# Nanobody mutants against a putative Bacteriovorax lipoprotein

Target, a putative lipoprotein from an unclassified Bacteriovorax (possibly a single domain of it): MKRILKTALLALLFTQTQAATMIVTGACSKKPLFKQSVKIAAMSAGDFSVKVFDQYKIPYDGSTNHMSSIFNSATGLDAMEVLSDTEMRSHGWCFSINGVLADVYPHEVQIKDSDVVHWFYGYAYYNAGEWTGMCAPTFEIAPDQFCE

Starting binder, a 126-residue nanobody: QVQLVESGGGLVQAGGSLRLSCAASGRTDSIEVIGWFRQAPGKEREIVGAISWRGERTYYADSVRGRVTISRDYAQNTVYLQMNSLKPEDTAVYYCAAEPDGRFINFFDPDAYDYWGQGTQVTVSS

Co-folded model of the target and the binder:
Amino acid sequence: MKRILKTALLALLFTQTQAATMIVTGACSKKPLFKQSVKIAAMSAGDFSVKVFDQYKIPYDGSTNHMSSIFNSATGLDAMEVLSDTEMRSHGWCFSINGVLADVYPHEVQIKDSDVVHWFYGYAYYNAGEWTGMCAPTFEIAPDQFCE
Amino acid sequence: QVQLVESGGGLVQAGGSLRLSCAASGRTDSIEVIGWFRQAPGKEREIVGAISWRGERTYYADSVRGRVTISRDYAQNTVYLQMNSLKPEDTAVYYCAAEPDGRFINFFDPDAYDYWGQGTQVTVSS
């Protein structure tokens, strides 16, 4: 009985820590560029992102409203991958909350301790006036334009 | 909201030079790209060139490559289109356009741009 109680007590103590987690995944690998957990009060995903990026001195261009660049990623015209006269991939930062892709601005969604905010470089495909897909992970194709 | 005002258009002789300005105001922190477009009478708007709002990366259409330069003044939120060696076929209304913060944009497509200036006329005489 005493040995089982000690094992149960250790398991309970291990599970009581709560923090919000930031994950950043770049263009070239599914292995995160950054993963850290930080205890927070309730705040927006945008506020959490700026807080963590500032605290860990992560280079970024953006605000609580959007992220143009994280870890010196390509932006604007450089994030456009031309495939042919009619085809391109447009790359940019997307984020998810607890594995669910966000479809709102980062400042428009609240998070708390135990939530996971995952920024990842993603793309949409364009052909002849039509867009297909949004926020497909760029690392799944690892294009030479960003990855050599 | 973003507001754009072009200036610097006018009449110029062939072989001459002209500098257009695009002054941006409002929520300029949201801008990703400024594009310069032109529209000659009876033609569709076409890209002249573009500049990334951050980092000064530029693109130029083949029809103007080597004759134009796009630059930015961060202090005044102004983008310039310097045009040299002007030809009569450069005669058009010139527009600047801004694409606000958004992902997944074809910056060569005028329909991708949400904000437009009123345009400035450039006339190149022979």

Residues are numbered sequentially along each chain, not by an antibody scheme. At the binding site, the target's helical Leu77 and Asp78 face the nanobody's CDR1 and CDR2. CDR3 covers an adjoining, largely strand-built surface that includes target Met80, Met88, Ser90, Cys94 and Gly122 to Ala124.

All structures and outcomes here are computed predictions, and real binding may differ. Each mutant is made from, and compared with, the running best.

## 1. Asp109→Glu

Binder Asp109, in CDR3, only grazes target Tyr126. Taken on its own, Asp109→Glu is predicted to favor binding, and it is carried forward.

Glutamate keeps the charge and reaches one methylene farther, yet its contact with Tyr126 remains marginal. Elsewhere, binder Arg54 gains a salt bridge with target Asp61. The benefit may come from a small adjustment of the whole interface.

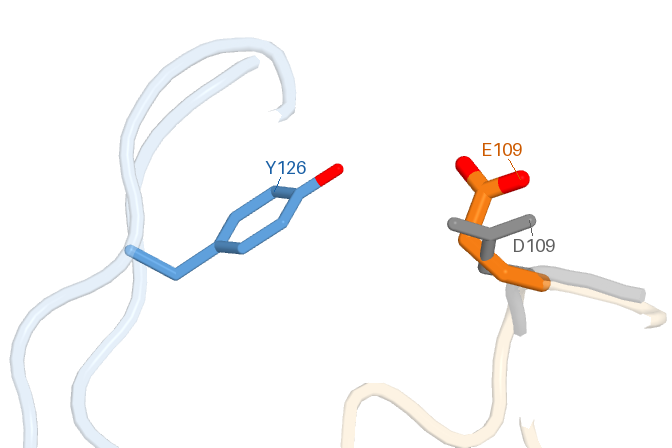
Asp109→Glu beside target Tyr126, with the old side chain in gray, the new one in orange and the target in blue. Throughout, dashed lines are the polar contacts of just the one model drawn; some don't hold up in repeat predictions, and the text doesn't count them.

## 2. Ser52→Trp

Binder Ser52, in CDR2, hydrogen-bonds to the backbone of target Leu77. In the model, the Ser52→Trp mutant looks like a large step backward, and it is discarded.

No reliable complex is predicted. Serine's small hydroxyl can approach the target backbone closely, whereas an indole removes that hydroxyl and probably has too little room.

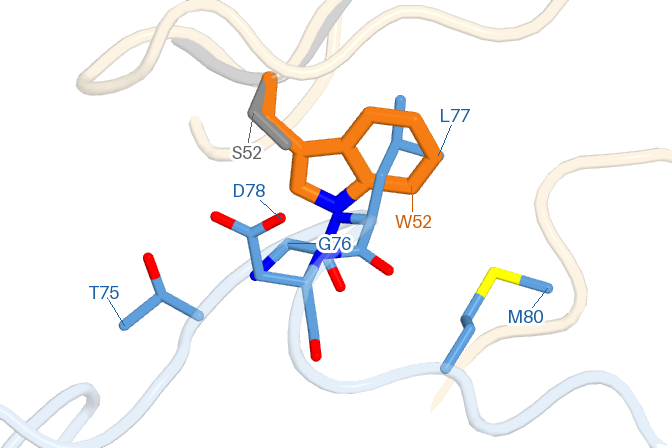
Ser52→Trp overlaid on the earlier pose, with target Thr75 to Asp78 and Met80.

## 3. Asp101→Glu + Phe108→Tyr

Both positions lie in CDR3. In the running best, Asp101 has no persistent target contact, while Phe108 rests against target Met80 and Val82. With both mutations, predicted binding deteriorates sharply, and neither is kept.

The model cannot place this mutant with confidence. A longer acid might disturb the loop, and an added hydroxyl might suit the nonpolar patch poorly, but this pair cannot separate the two effects.

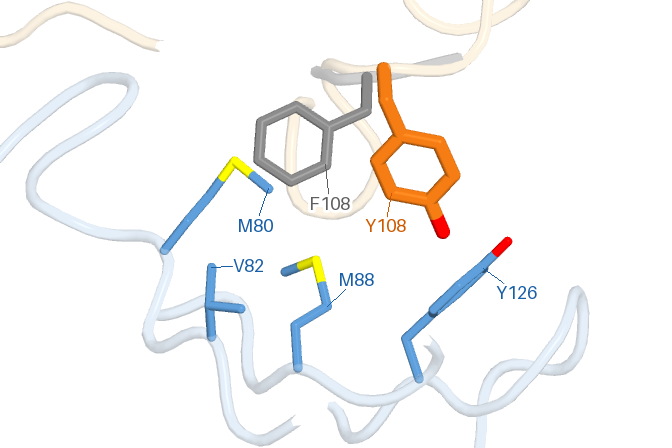
Phe108→Tyr overlaid on the earlier pose, with target Met80, Val82, Met88 and Tyr126.

## 4. Arg103→Pro

Binder Arg103, in CDR3, lies against target Gly92 and hydrogen-bonds to the backbone of target Trp93. Binding after Arg103→Pro is predicted to be much weaker, so the arginine stays.

The mutant has no well-defined binding pose. Proline cannot donate a hydrogen bond and restricts the backbone, so it probably both loses the Trp93 interaction and distorts the loop.

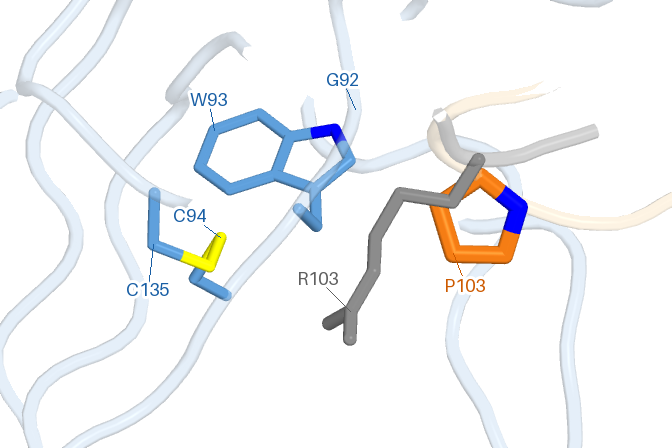
Arg103→Pro near target Gly92, Trp93, Cys94 and Cys135.

## 5. Arg54→Lys + Arg103→Ile

Binder Arg54, in CDR2, forms the salt bridge with target Asp61, and Arg103 contacts target Gly92 and the Trp93 backbone. Taken together, these mutations are predicted to disfavor binding strongly, and both are dropped.

Lys54 retains the positive charge but finds no stable partner. Ile103 still touches Gly92 but lacks the bond to Trp93. New hydrogen bonds from binder Glu32 to target Thr75 and from binder Asp101 to target His66 evidently do not compensate. Either mutation could be responsible, although both replacements tried at 103 are consistent with a need for a long hydrogen-bond donor.

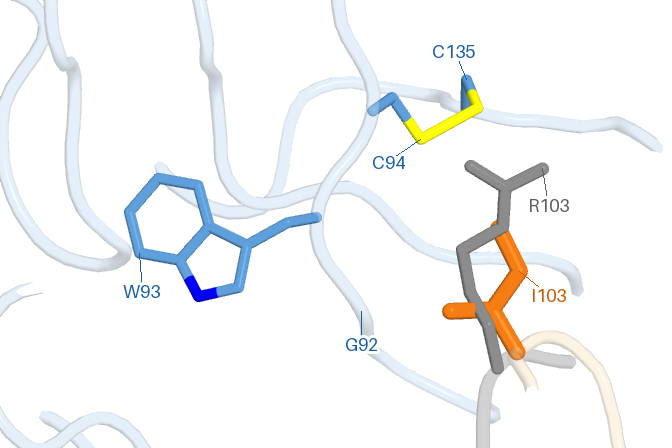
Arg103→Ile near target Gly92, Trp93, Cys94 and Cys135.

## 6. Phe108→Tyr

This mutant changes only Phe108, the CDR3 ring that contacts target Met80 and Val82. Computationally it looks like a major setback, and phenylalanine is retained.

Again no dependable pose emerges, so this mutation alone is enough to produce a loss like that of mutant 3. The added hydroxyl probably crowds the nonpolar patch or is buried without a hydrogen-bond partner.

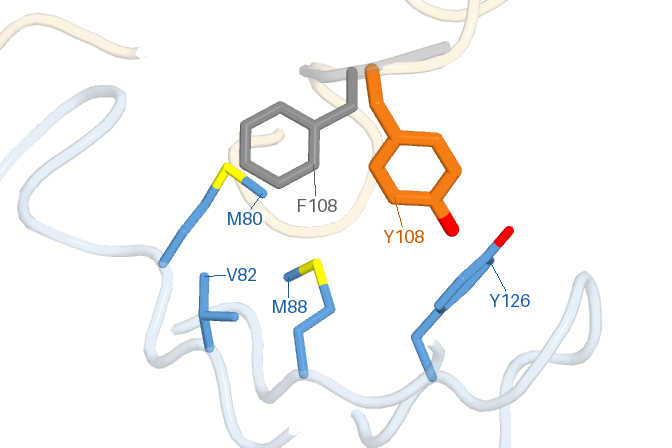
Phe108→Tyr overlaid on the earlier pose, next to target Met80, Val82, Met88 and Tyr126.

## 7. Asp101→Glu

The other half of mutant 3 lengthens Asp101, which makes no lasting contact with the target. Predicted binding falls far below that of the running best, and the mutation is rejected.

Glu101 reaches target His66, and binder Arg103, Ile105 and Phe108 gain contacts with target Cys135, Met80 and Met88, respectively. However, Arg103 loses both Gly92 and its bond to Trp93, and binder Phe104 loses its backbone hydrogen bond to target Ser90. The longer side chain seems to shift CDR3, trading well-aligned hydrogen bonds for less useful packing.

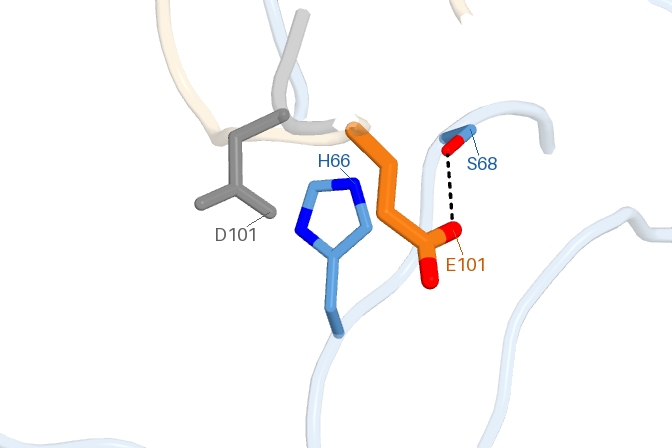
Asp101→Glu beside target His66 and Ser68.

## 8. Phe107→Pro

Binder Phe107, in CDR3, covers target Gly76, Leu77 and Met80. Binding after Phe107→Pro is expected to be weaker, and the running best is unchanged.

Pro107 keeps Leu77 and Met80 but no longer reaches Gly76. Binder Phe108 also loses target Val82, and the Arg54 salt bridge to target Asp61 disappears. A broad aromatic ring probably fills this surface better than a small ring that also constrains the loop.

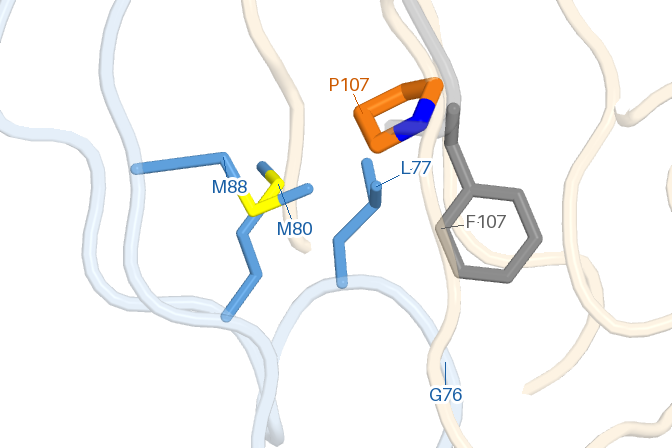
Phe107→Pro with target Gly76, Leu77, Met80 and Met88.

## 9. Phe104→Leu

The ring of binder Phe104, in CDR3, sits among target Ser90, Cys94, Gly122, Tyr123, Ala124, Met134 and Cys135, and its backbone hydrogen-bonds to Ser90. By itself, Phe104→Leu appears to disfavor predicted binding severely, and it is set aside.

The model yields no convincing complex. Leucine is hydrophobic but smaller and not flat, which suggests that this pocket requires a matching shape as well as nonpolar character.

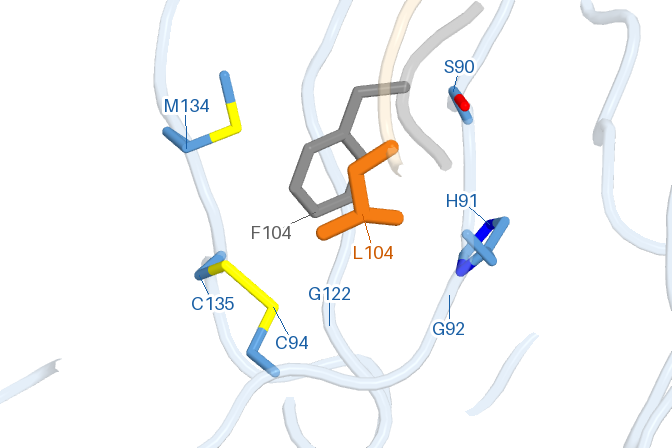
Phe104→Leu among target Ser90 to Gly92, Cys94, Gly122, Met134 and Cys135.

## 10. Arg54→Leu + Phe104→Tyr

Binder Arg54 pairs with target Asp61, while Phe104 occupies the pocket beside target Ser90. In the prediction, this double mutant looks far poorer than the running best, and it is not retained.

Its pose is unresolved. Leucine cannot form the salt bridge, and tyrosine brings a hydroxyl to a closely packed pocket. Both are plausible causes, but neither mutation is tested alone.

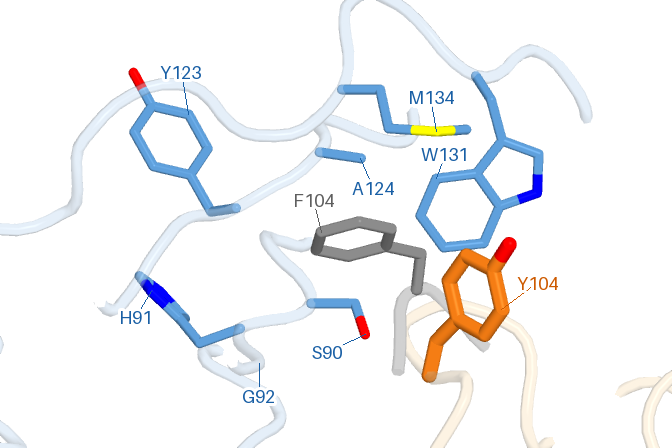
Phe104→Tyr overlaid on the earlier pose, with target Ser90 to Gly92, Tyr123, Ala124, Trp131 and Met134.

## 11. Gly102→Tyr

Binder Gly102, in CDR3, lightly brushes target Ser90 and His91. With tyrosine here, modelled binding deteriorates relative to the running best, so glycine remains.

Tyr102 makes only a glancing contact with target His66. Binder Glu32 and Asp101 gain hydrogen bonds to the target's Gly76 backbone and His66, respectively. Binder Phe104 picks up target Gly92 but loses Cys94 and its backbone bond to Ser90, and binder Phe107 loses Gly76. Glycine's flexibility may be what lets the neighboring residues seat properly.

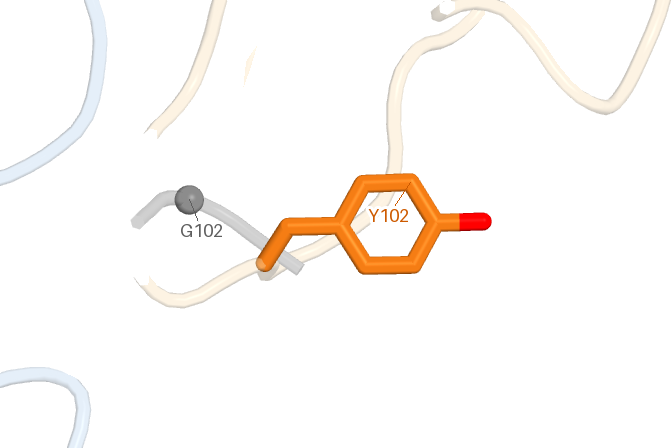
Gly102→Tyr, with no target residue close enough to be drawn.

## 12. Val33→His

Binder Val33, in CDR1, packs against target Gly76 and Leu77. Computed binding after Val33→His is weaker, and valine is kept.

His33 preserves both contacts and adds a hydrogen bond to the Leu77 backbone. However, binder Arg57 loses its contact with Leu77, and Arg54 loses its salt bridge to target Asp61. The larger, more polar ring may displace CDR2 at a cost greater than the new bond is worth.

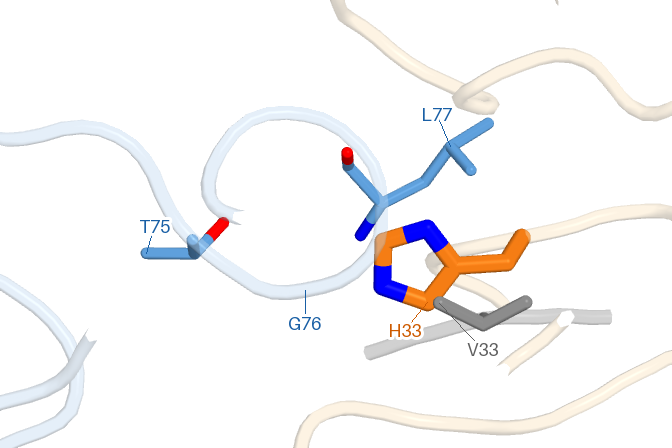
Val33→His beside target Thr75, Gly76 and Leu77.

## 13. Ile105→Val + Phe107→Tyr

In CDR3, Ile105 hydrogen-bonds through its backbone to target Ser90, and Phe107 covers target Gly76, Leu77 and Met80. Taken as a pair, the mutations are predicted to favor binding, and both are carried forward.

Val105 and Tyr107 preserve all these contacts, as might be expected for a backbone bond and a retained aromatic ring. Binder Glu32 and the Asp101 backbone gain hydrogen bonds to target His66, and Arg54 now packs against target Asp61. A slight reseating of the loops may explain the gain, which cannot be assigned to either mutation.

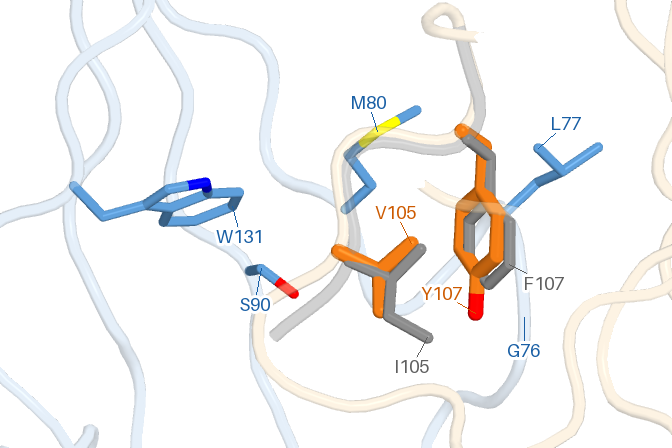
Ile105→Val + Phe107→Tyr with target Gly76, Leu77, Met80, Ser90 and Trp131.

## 14. Tyr59→Asp

Binder Tyr59, in CDR2, makes only slight contact with target Leu77. As modelled, the Tyr59→Asp mutant looks like a step backward, and it is discarded.

Asp59 remains just as peripheral, while the hydrogen bond from binder Glu32 to target His66 is lost. The local contacts do not explain the result, though a carboxylate may be a poor neighbor for the target's nonpolar Leu77 and acidic Asp78.

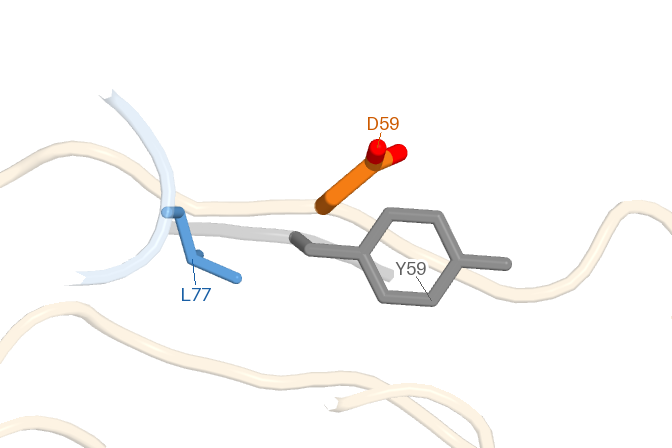
Tyr59→Asp beside target Leu77.

## 15. Arg57→Ser

Binder Arg57, in CDR2, lies against target Leu77 and Asp78 and forms a salt bridge with Asp78. With serine in its place, predicted binding improves over the running best, and the mutation is adopted.

Ser57 gives up the packing and the salt bridge for a hydrogen bond to Asp78. A short hydroxyl-bearing side chain may satisfy this carboxylate at less cost than immobilizing and desolvating a long, flexible arginine.

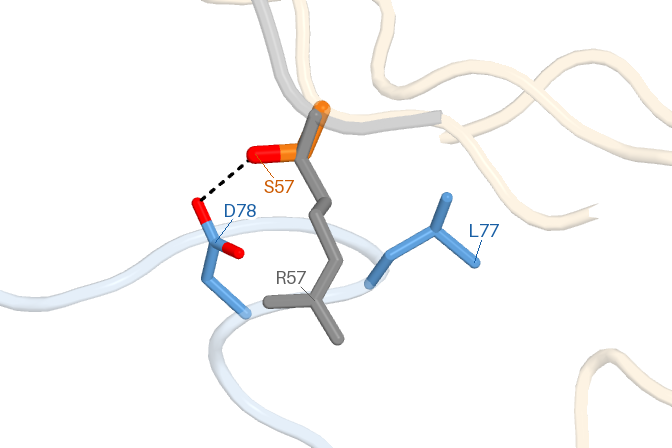
Arg57→Ser beside target Leu77 and Asp78.

## 16. Pro100→Val

Binder Pro100, in CDR3, is only in marginal contact with target His66. Binding after Pro100→Val is predicted to be stronger, and the mutant becomes the running best.

Val100 has no consistent target contact itself. Instead, binder Asp101, Arg103 and Phe104 gain packing against target His66, Cys94 and His91, respectively. Releasing the proline constraint probably allows CDR3 to settle closer to the target.

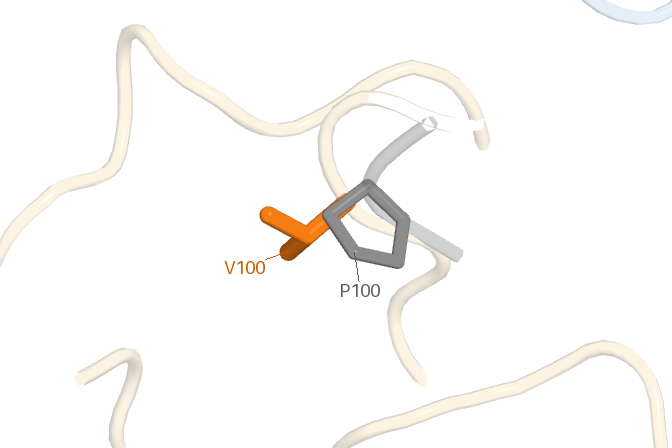
Pro100→Val, with no target residue near enough to be shown.

## Final design and what the target favors

The best design overall carries Arg57→Ser + Pro100→Val + Ile105→Val + Phe107→Tyr + Asp109→Glu. Its interface is modelled with confidence, and it is predicted to bind far better than the starting nanobody.

Final sequence: QVQLVESGGGLVQAGGSLRLSCAASGRTDSIEVIGWFRQAPGKEREIVGAISWRGESTYYADSVRGRVTISRDYAQNTVYLQMNSLKPEDTAVYYCAAEVDGRFVNYFEPDAYDYWGQGTQVTVSS

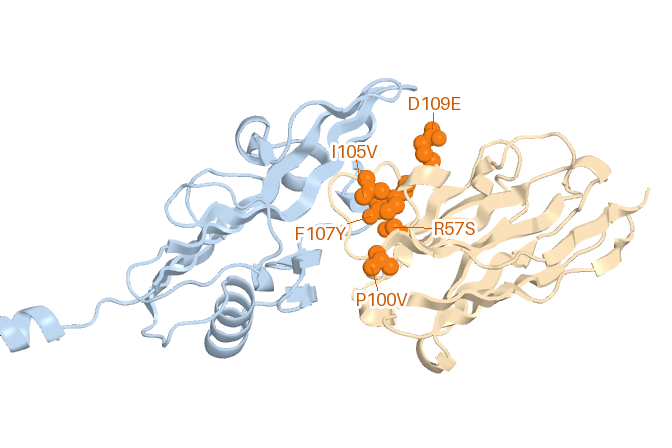
The final complex, with the target in pale blue, the binder in pale orange and the side chains that differ from the start as orange spheres.

The predictions favor an interface carried mainly by CDR3. They prefer phenylalanine at binder position 104, in the pocket bounded by target Ser90, Cys94 and Gly122 to Ala124, and at 108, against target Met80, Val82 and Met88. Position 107 suits an aromatic ring over target Gly76, Leu77 and Met80, and accepts tyrosine alongside Val105. Binder Asn106 contacts target Met88, Tyr126 and Trp131, but its preferences are untested.

The modelled loop is aligned by backbone hydrogen bonds from binder 104 and 105 to target Ser90, and by Arg103 bonding to the target's Trp93 backbone. A short acid at 101 and glycine at 102 appear to protect this arrangement, while valine at 100 and glutamate at 109 seem to help indirectly. Around target Leu77 and Asp78, the predictions favor compact binder side chains: valine at 33 and serine at 52 and 57. Binder Arg54 remains beside target Asp61, though its contribution is never isolated.

The model disfavors bulk at 33, 52 and 102, proline at 103 and 107, and aspartate at 59. Even the conservative-looking Asp101→Glu, Phe104→Leu and Phe108→Tyr carry large predicted penalties, and a new contact is best avoided if it costs CDR3 its hydrogen bonds to target Ser90 or Trp93.